# A minibinder against a DUF6314 domain-containing protein

The target, a DUF6314 domain-containing protein from Paracoccaceae: MSGLGSLTALEGRWKMAREIVHDDGRRDVFQGESVFQRSGRRLVQDEAGVLTPARGGTPMKATRRYVWSVDGTRVDVAFGDMRPFHSVPLGVKAYETTYLCPPDRYQVSYDFKDFPEWSAVWQVEGPRKSYRMETRYSRISG

The starting binder: RRGALELAPDMLTITGLTAPEVRAAARRMNLEIEPKRVERIDEDTLRTETIRRSRTSGALYHFVYEAPPGQ

Backbone model:
């Protein structure tokens, strides 16, 4: 199987492991789940889990939402409020794109080589931002 | 409403903390103090939202919590 073949291949529950790597080399760790649920012609991705900051302290519940939809041979990714983020072509093993939110730049890289194991990396740069976010996904058997 | 609040693309939403716990987390995580957005839910409860930036990396954290007035 090569790449993400269809939007529906994402539907369901996914285990997430994420690290947020700061400029000083410290890492925030997030562990949790993404649930992709159908809502009309879209999949709503809800991330939920526990964030453990690099500098310690009590682990905290953390959430984030994205919305995925089909646009021909691509899928569009939007934020929870439906503002566009980026798009990903179907059927590729790896893909890299850049989202500009001036003054910040988000380089987003996907690796689908071993789908349904897949990963995303964000490299974020701006006058007041500099960090890398690495996320790995694996399907949870229902 | 809160859903119309402009959120940064990289922001995580953190829930389940009391107001003192949010302050403690912000100190430990070296977060800038930012203005609050407050909504009264009822006479004894305010729903508070704040977006705080890490002084180390610039990462944004969206804290959502409920507290009595004056907390």
């Amino acid at each position: 199987m090569s790449g993400l073949g269809s939007l529906t291949a994402l539907e369901g529950r996914w285990k997430m492991a994420r690290e947020i790597v700061h400029d000083d080399g410290r890492r925030d760790v997030f562990q949790g789940e993404s649930v992709f649920q159908r809502s009309g012609r879209r999949l709503v991705q809800d991330e939920a889990g526990v964030l453990t900051p690099a500098r310690g302290g009590t682990p905290m519940k953390a959430t984030r939402r994205y919305v995925w939809s089909v646009d021909g041979t691509r899928v569009d990714v939007a934020f929870g409020d439906m503002r566009p983020f980026h798009s990903v072509p179907l059927g590729v093993k790896a893909y890299e794109t850049t989202y500009l939110c001036p003054p910040d730049r988000y380089q987003v890289s996907y690796d689908f080589k071993d789908f349904p194991e897949w990963s995303a990396v964000w490299q974020v740069e701006g006058p007041r931002k500099s960090y890398r976010m690495e996320t790995r996904y694996s399907r949870i058997s229902g | 409403r809160r859903g119309a609040l402009e959120l940064a693309p990289d922001m995580l939403t953190i829930t389940g903390l009391t107001a003192p716990e949010v302050r403690a987390a912000a100190r430990r995580m070296n977060l800038e103090i930012e203005p609050k957005r407050v909504e009264r839910i009822d006479e004894d409860t305010l729903r508070t939202e704040t977006i705080r930036r890490s002084r180390t990396s610039g990462a944004l954290y969206h804290f959502v919590y409920e507290a009595p007035p004056g907390q």

All structures and changes in binding described here are computational predictions, unconfirmed by measurement.

## The N-terminal loop and first strand

Consider the binder mutations L7Y and D10E, which together are predicted to improve binding. Both sit in the loop before the first strand. L7 makes a backbone hydrogen bond to target R83, whereas Y7 rests against that arginine, as aromatic rings often do. E10 keeps the aspartate's hydrogen bonds to target Y106 and Y131, its contact with target W122 and its salt bridge to target K129, and adds a backbone hydrogen bond to target R64. Either mutation could be responsible. This mutant becomes the parent, the design on which the next mutations are made.

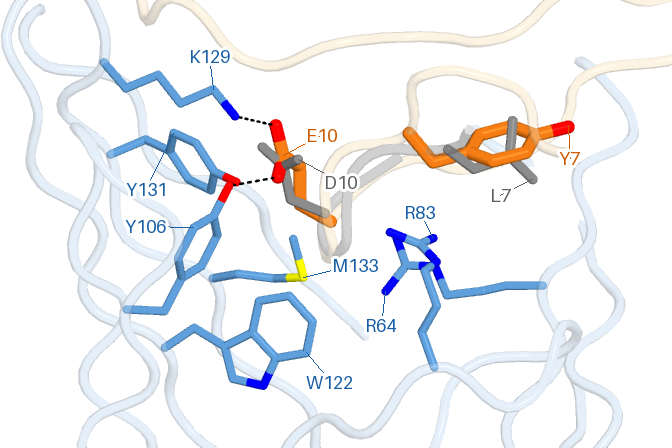
L7Y and D10E near target R64, R83, Y106, K129 and Y131, with old side chains in gray, new ones in orange and target residues in blue. Throughout, dashed lines are the polar contacts of just the one model drawn; the description keeps to bonds found in a majority of the models.

Predicted binding by the mutant carrying I14F and R28A trails that of the parent. In the first strand, I14 touches target M60, and the larger F14 also reaches target L51 and A62. In the helix, R28 lies against target G56 and G57, which A28 only grazes. Binder T15 loses its backbone hydrogen bond to target K61, and binder L12 and Y61 lose contacts too. The ring may crowd its neighbors, though the shortened helix residue could also matter.

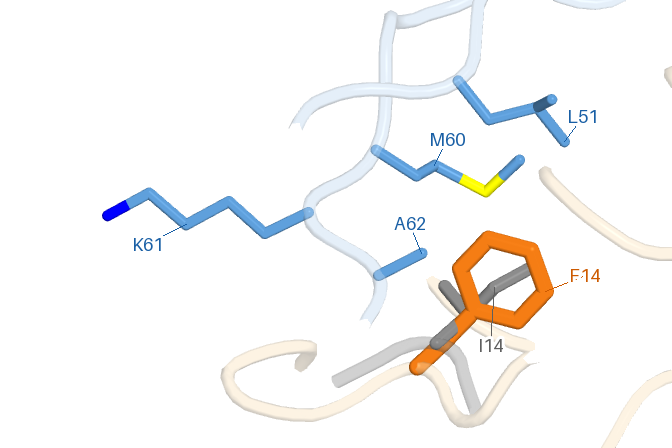
I14F beside target L51, M60, K61 and A62.

Under P9E and L12S, predicted affinity goes down. In the loop, P9 nestles among target F79, F85, Y99, Y106 and W122, with a backbone hydrogen bond to target Y66, while E9 hardly engages this aromatic cluster. In the first strand, S12 gains a hydrogen bond to target R64 but gives up the leucine's packing with target L51, A62 and R64. Both mutations put polar groups where nonpolar ones fit, a plausible cost that cannot be divided between them.

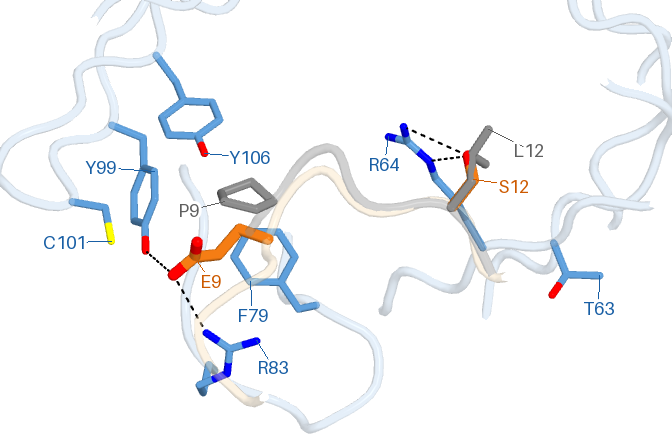
P9E and L12S with target R64, F79, Y99 and Y106.

## The loops beside target Y131

Once E10M and S57L are introduced, the binder is predicted to bind far more weakly. No reliable bound structure emerges, so the new contacts are unknown. In the parent, loop residue S57 hydrogen-bonds to target H22, pairs its backbone with target S130 and touches target Y131, which E10 also contacts. Neither new side chain can supply the old polar interactions, but either mutation could be to blame.

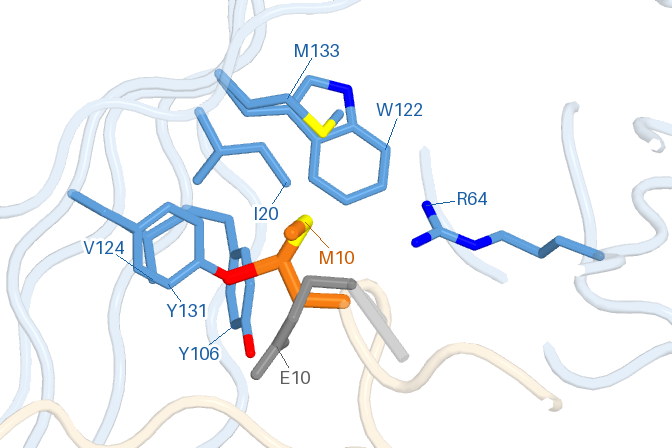
E10M among target R64, Y106, W122 and Y131.

The predicted outcome for S57Q alone is a loss. Q57 hydrogen-bonds to the backbone of target P127, abandoning the serine's contacts with target H22, S130 and Y131. New polar contacts from binder E34, T56 and A59 evidently do not compensate. Together with the leucine mutant, this suggests that the site suits a small residue that lets the backbones meet.

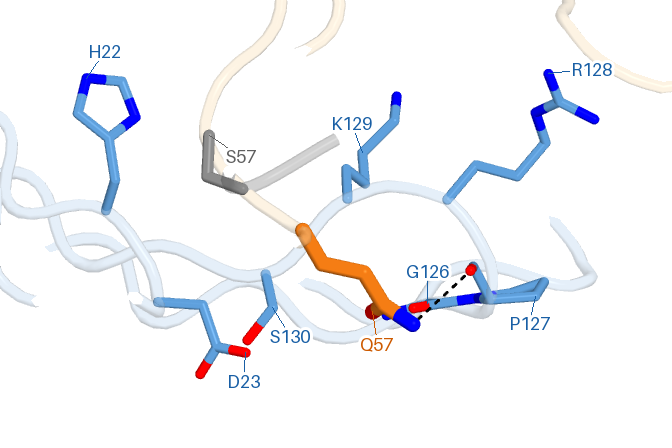
S57Q near target H22, P127 and S130.

With E10D and I14F, the modelled association deteriorates sharply. D10 keeps the glutamate's side-chain interactions but lacks the backbone hydrogen bond to target R64. F14 again spreads over target L51, M60 and A62, while binder L12 and Y61 both lose touch with target L51. The ring may be displacing them, although this pair cannot establish that.

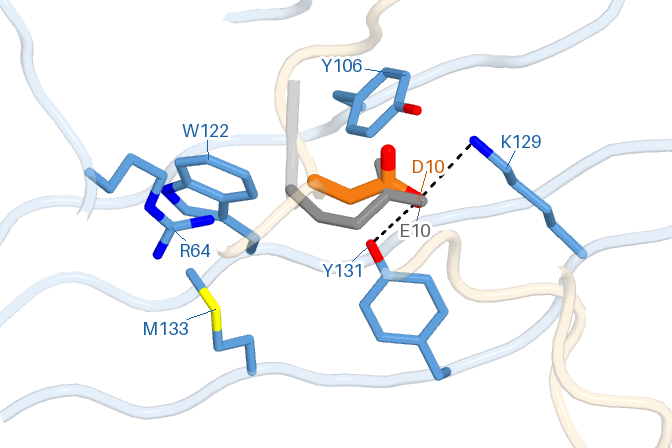
E10D with target R64, Y106, K129 and Y131.

Consider E10K, which is predicted to leave binding about the same despite reversing the charge. K10 gives up the glutamate's partners, touches target F79 and hydrogen-bonds to target Y99, close to the like charge of target R83. Binder P9 loses its hold on target Y66, F79 and F85. The loop seems to have an alternative arrangement, so the salt bridge to target K129 looks dispensable. The parent keeps E10.

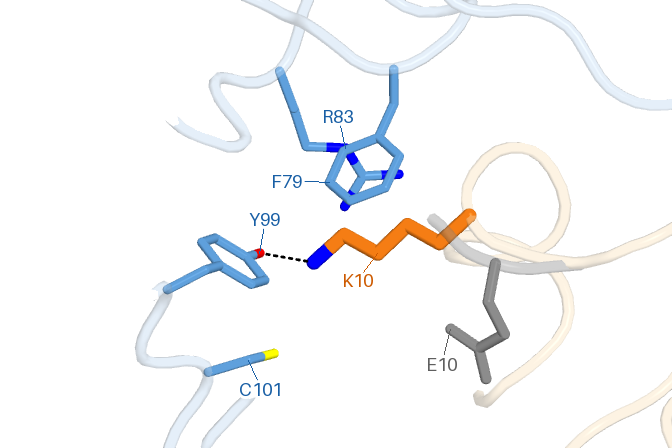
E10K near target F79, R83 and Y99, with the parent laid onto the mutant's pose.

## The second strand and the contacts across the interface

Predicted binding by the P35A mutant surpasses that of the parent. Neither residue at this second-strand position has a lasting contact with the target, but neighboring binder E34 gains a salt bridge to target R128. Proline restricts the backbone and lacks an amide hydrogen, so removing it may let the strand present E34 better. This mutant becomes the parent.

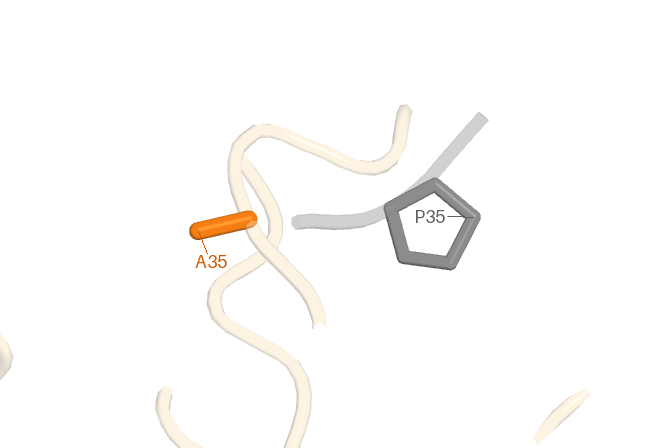
P35A, with the previous parent laid onto the mutant's pose and no target residue close enough to draw.

Under E10D, now made alone, predicted affinity holds steady. The backbone hydrogen bond to target R64 disappears, while the interactions with target Y106, Y131 and K129 remain. Either acid seems adequate, which hints that L7Y drove the first gain, although the parent has changed since. E10 stays.

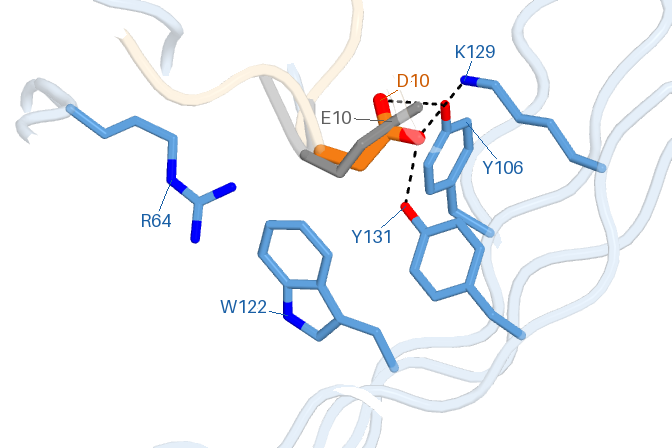
E10D beside target R64, Y106, K129 and Y131.

Once E32D is introduced, the binder is predicted to be neither tighter nor weaker, and the mutation is not kept. E32, in the second strand, forms a salt bridge with target R128 that the shorter aspartate does not maintain. That bridge may be worth little because binder E34 serves the same arginine.

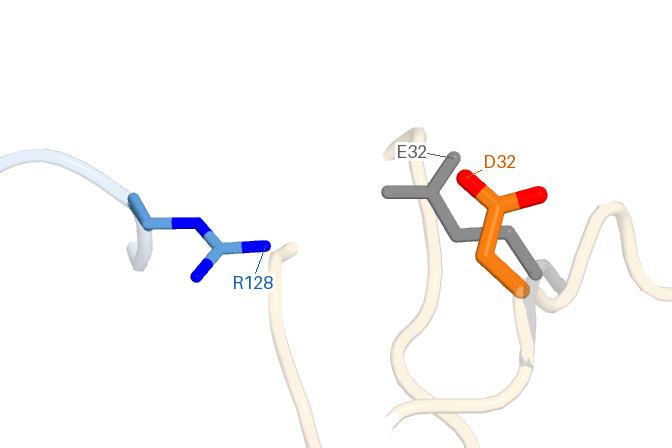
E32D and target R128.

The predicted outcome for I14F by itself is a loss. F14 once more adds target L51 and A62 to the isoleucine's contact with target M60, but the hydrogen bonds from binder S57 to target H22 and from binder Y61 to target D28 vanish. All the F14 mutants gain local packing and lose contacts elsewhere, suggesting that the ring disturbs how the binder sits.

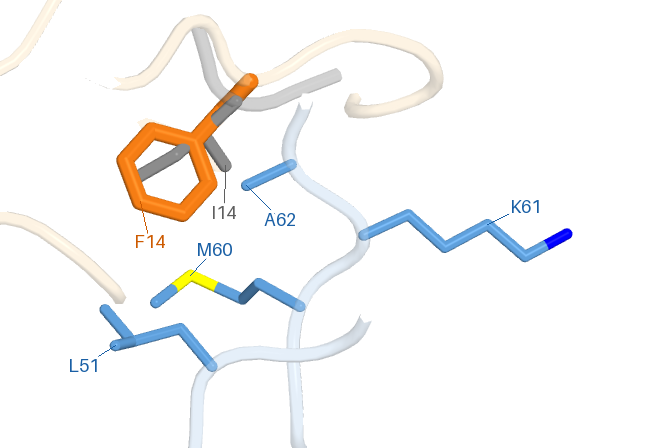
I14F against target L51, M60, K61 and A62.

With P9V and L60F, the modelled association holds. V9 retains the backbone hydrogen bond to target Y66 and contacts with target F79, Y99 and Y106, though not those with target R64, F85 and W122. In the fourth strand, F60 leans on target K129 as the leucine does. Unlike the earlier glutamate, valine keeps position 9 compact and nonpolar, which may be enough, though the two mutations could offset each other. Neither is carried forward.

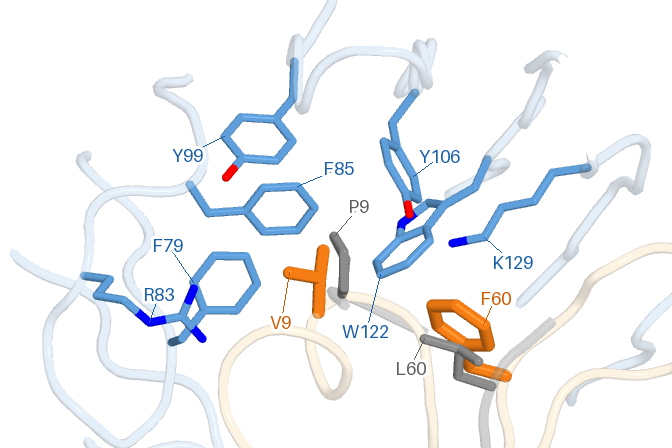
P9V and L60F with target F79, Y99, Y106 and K129.

Consider E34F, which is predicted to worsen binding. The salt bridge to target R128 is lost, and the ring finds no stable partner. Farther away, binder Y7 releases target R83 and binder P9 loses its backbone hydrogen bond to target R64. The result supports the idea that E34 contributes to the gain from P35A.

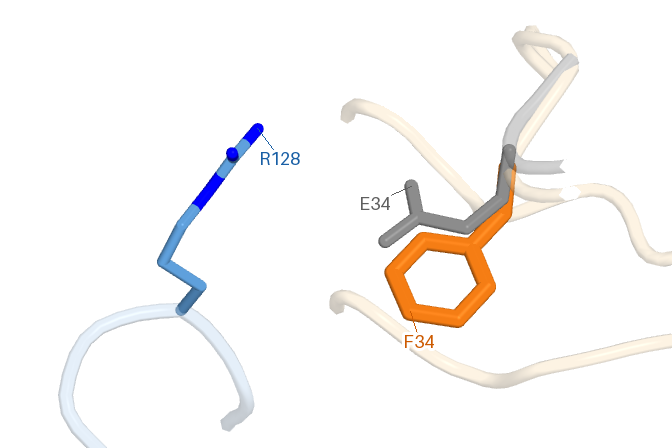
E34F and target R128.

## The loops at the rim

Predicted binding by the L17K mutant falls below that of the parent. L17, in the loop after the first strand, covers target M60. K17 makes no persistent contact, and binder M29 shifts from that methionine to target L51. A charged side chain probably suits this hydrophobic patch poorly.

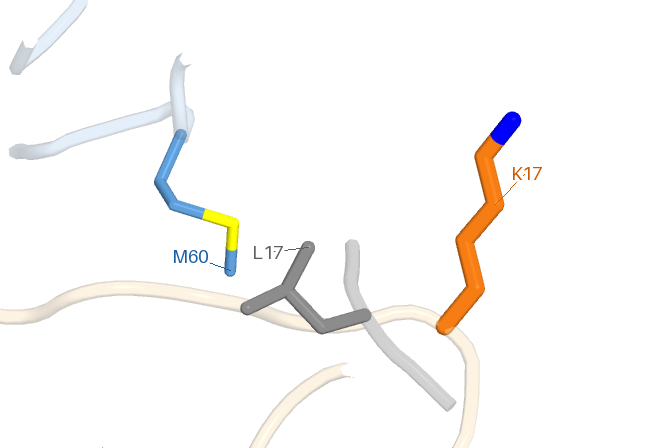
L17K beside target M60.

Under T56Y, predicted affinity is essentially unchanged. T56, in the loop before the fourth strand, touches target D24, and the tyrosine adds target H22. The site has room for a ring, but the extra contact brings no evident benefit, so T56 stays.

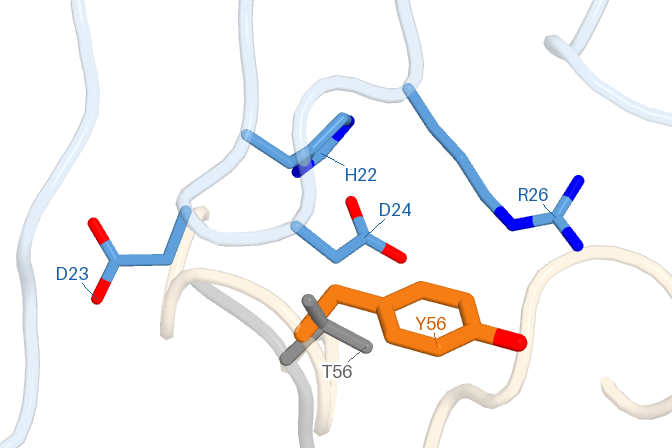
T56Y near target H22 and D24.

Once E6P is introduced, the binder is predicted to bind more tightly. E6 only brushes target R83, and P6 has no regular target partner. Elsewhere, binder L12 gains contact with target F30 and binder T56 leaves target D24. The contacts do not clearly explain the gain, though proline may stiffen the N-terminal loop in a useful shape. This mutant becomes the parent.

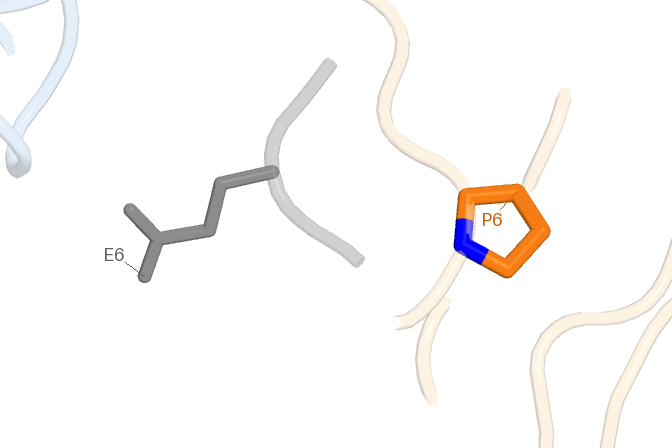
E6P, with the previous parent laid onto the mutant's pose and no target residue close enough to draw.

## Around target R128 and K129

The predicted outcome for R53G is a large loss. In the third strand, R53 lies against target R128, near the positive charges of both that residue and target K129. Removing it might seem to relieve repulsion, yet the mutant cannot be placed on the target with confidence. The arginine's packing may outweigh its charge, or glycine may destabilize the strand.

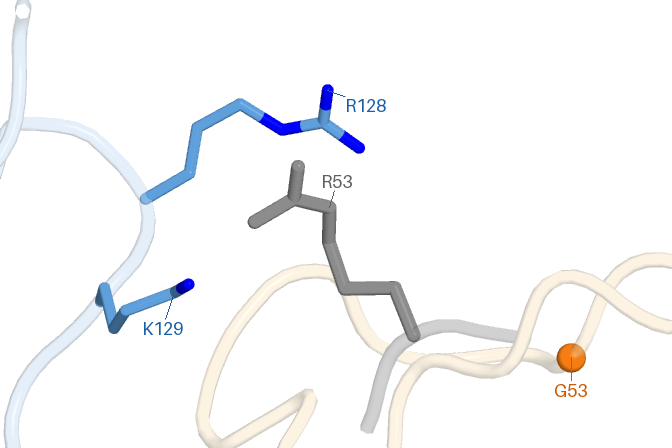
R53G near target R128 and K129, with the mutant laid onto the parent's pose.

With E32D, repeated in the current parent, the modelled association again holds. The salt bridge to target R128 goes as before, and binder E10 loses its packing with target Y106. This reinforces the view that the E32 bridge is optional. The parent is unchanged.

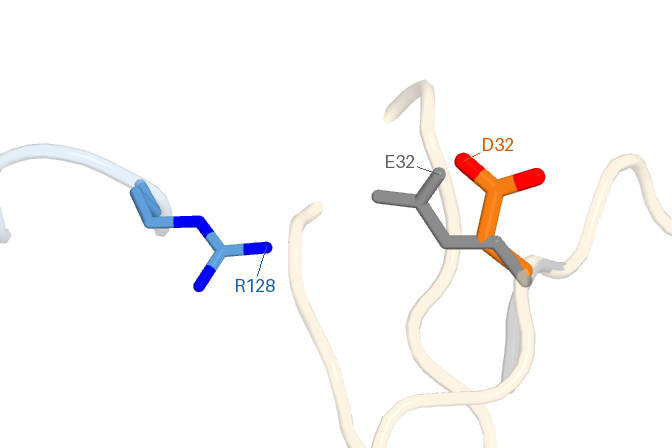
E32D beside target R128.

Consider E10P, which is predicted to weaken binding. P10 trades the glutamate's polar interactions for packing with target F79, F85, Y106 and W122, while binder P9 loses its backbone hydrogen bonds to target R64 and Y66. Since lysine is tolerated here, the lost charge is an unlikely explanation by itself. Proline more probably forces an unfavorable loop shape, and it is not kept.

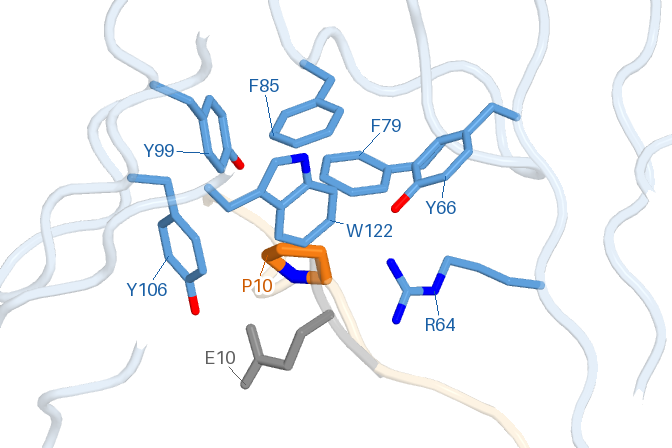
E10P among target R64, Y66, F79, F85, Y106 and W122.

## What the target asks of a binder

The best design carries E6P, L7Y, D10E and P35A. It has a confidently modelled interface and is predicted to bind far better than the starting binder.

Its sequence: RRGALPYAPEMLTITGLTAPEVRAAARRMNLEIEAKRVERIDEDTLRTETIRRSRTSGALYHFVYEAPPGQ

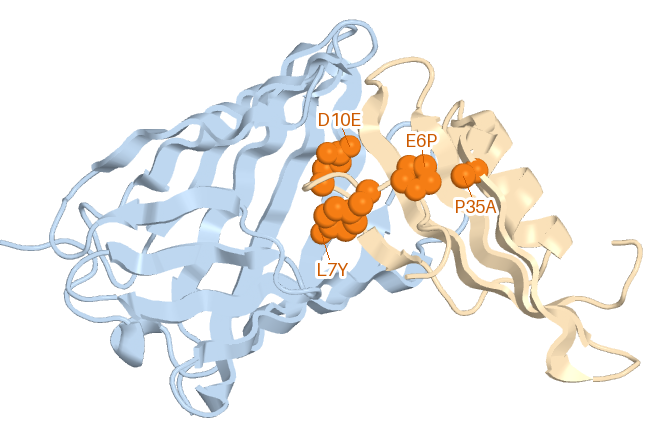
The final complex, with the target in pale blue, the binder in pale orange and side chains that differ from the start as orange spheres.

In the binder's N-terminal loop, the predictions favor a compact nonpolar residue at 9 for the target's aromatic cluster, with proline at 6 and probably tyrosine at 7, against target F79 and R83. Position 10 accepts either acid, or even lysine, but proline is disfavored.

Along the first strand, binder T13 and T15 pair their backbones with target T63 and K61. The predictions favor aliphatic side chains nearby: isoleucine at 14 and leucine at 17 over target M60, and probably leucine at 12. Phenylalanine at 14 and lysine at 17 are best avoided.

Near target R128, they favor glutamate at binder position 34, alanine over proline at 35 and arginine over glycine at 53. Beside target S130 and Y131, they favor a small serine at 57. Binder positions 32, 56 and perhaps 60 are more forgiving. Throughout, extra contact from a larger side chain is no guarantee of a predicted gain, especially when hydrogen bonds elsewhere are lost.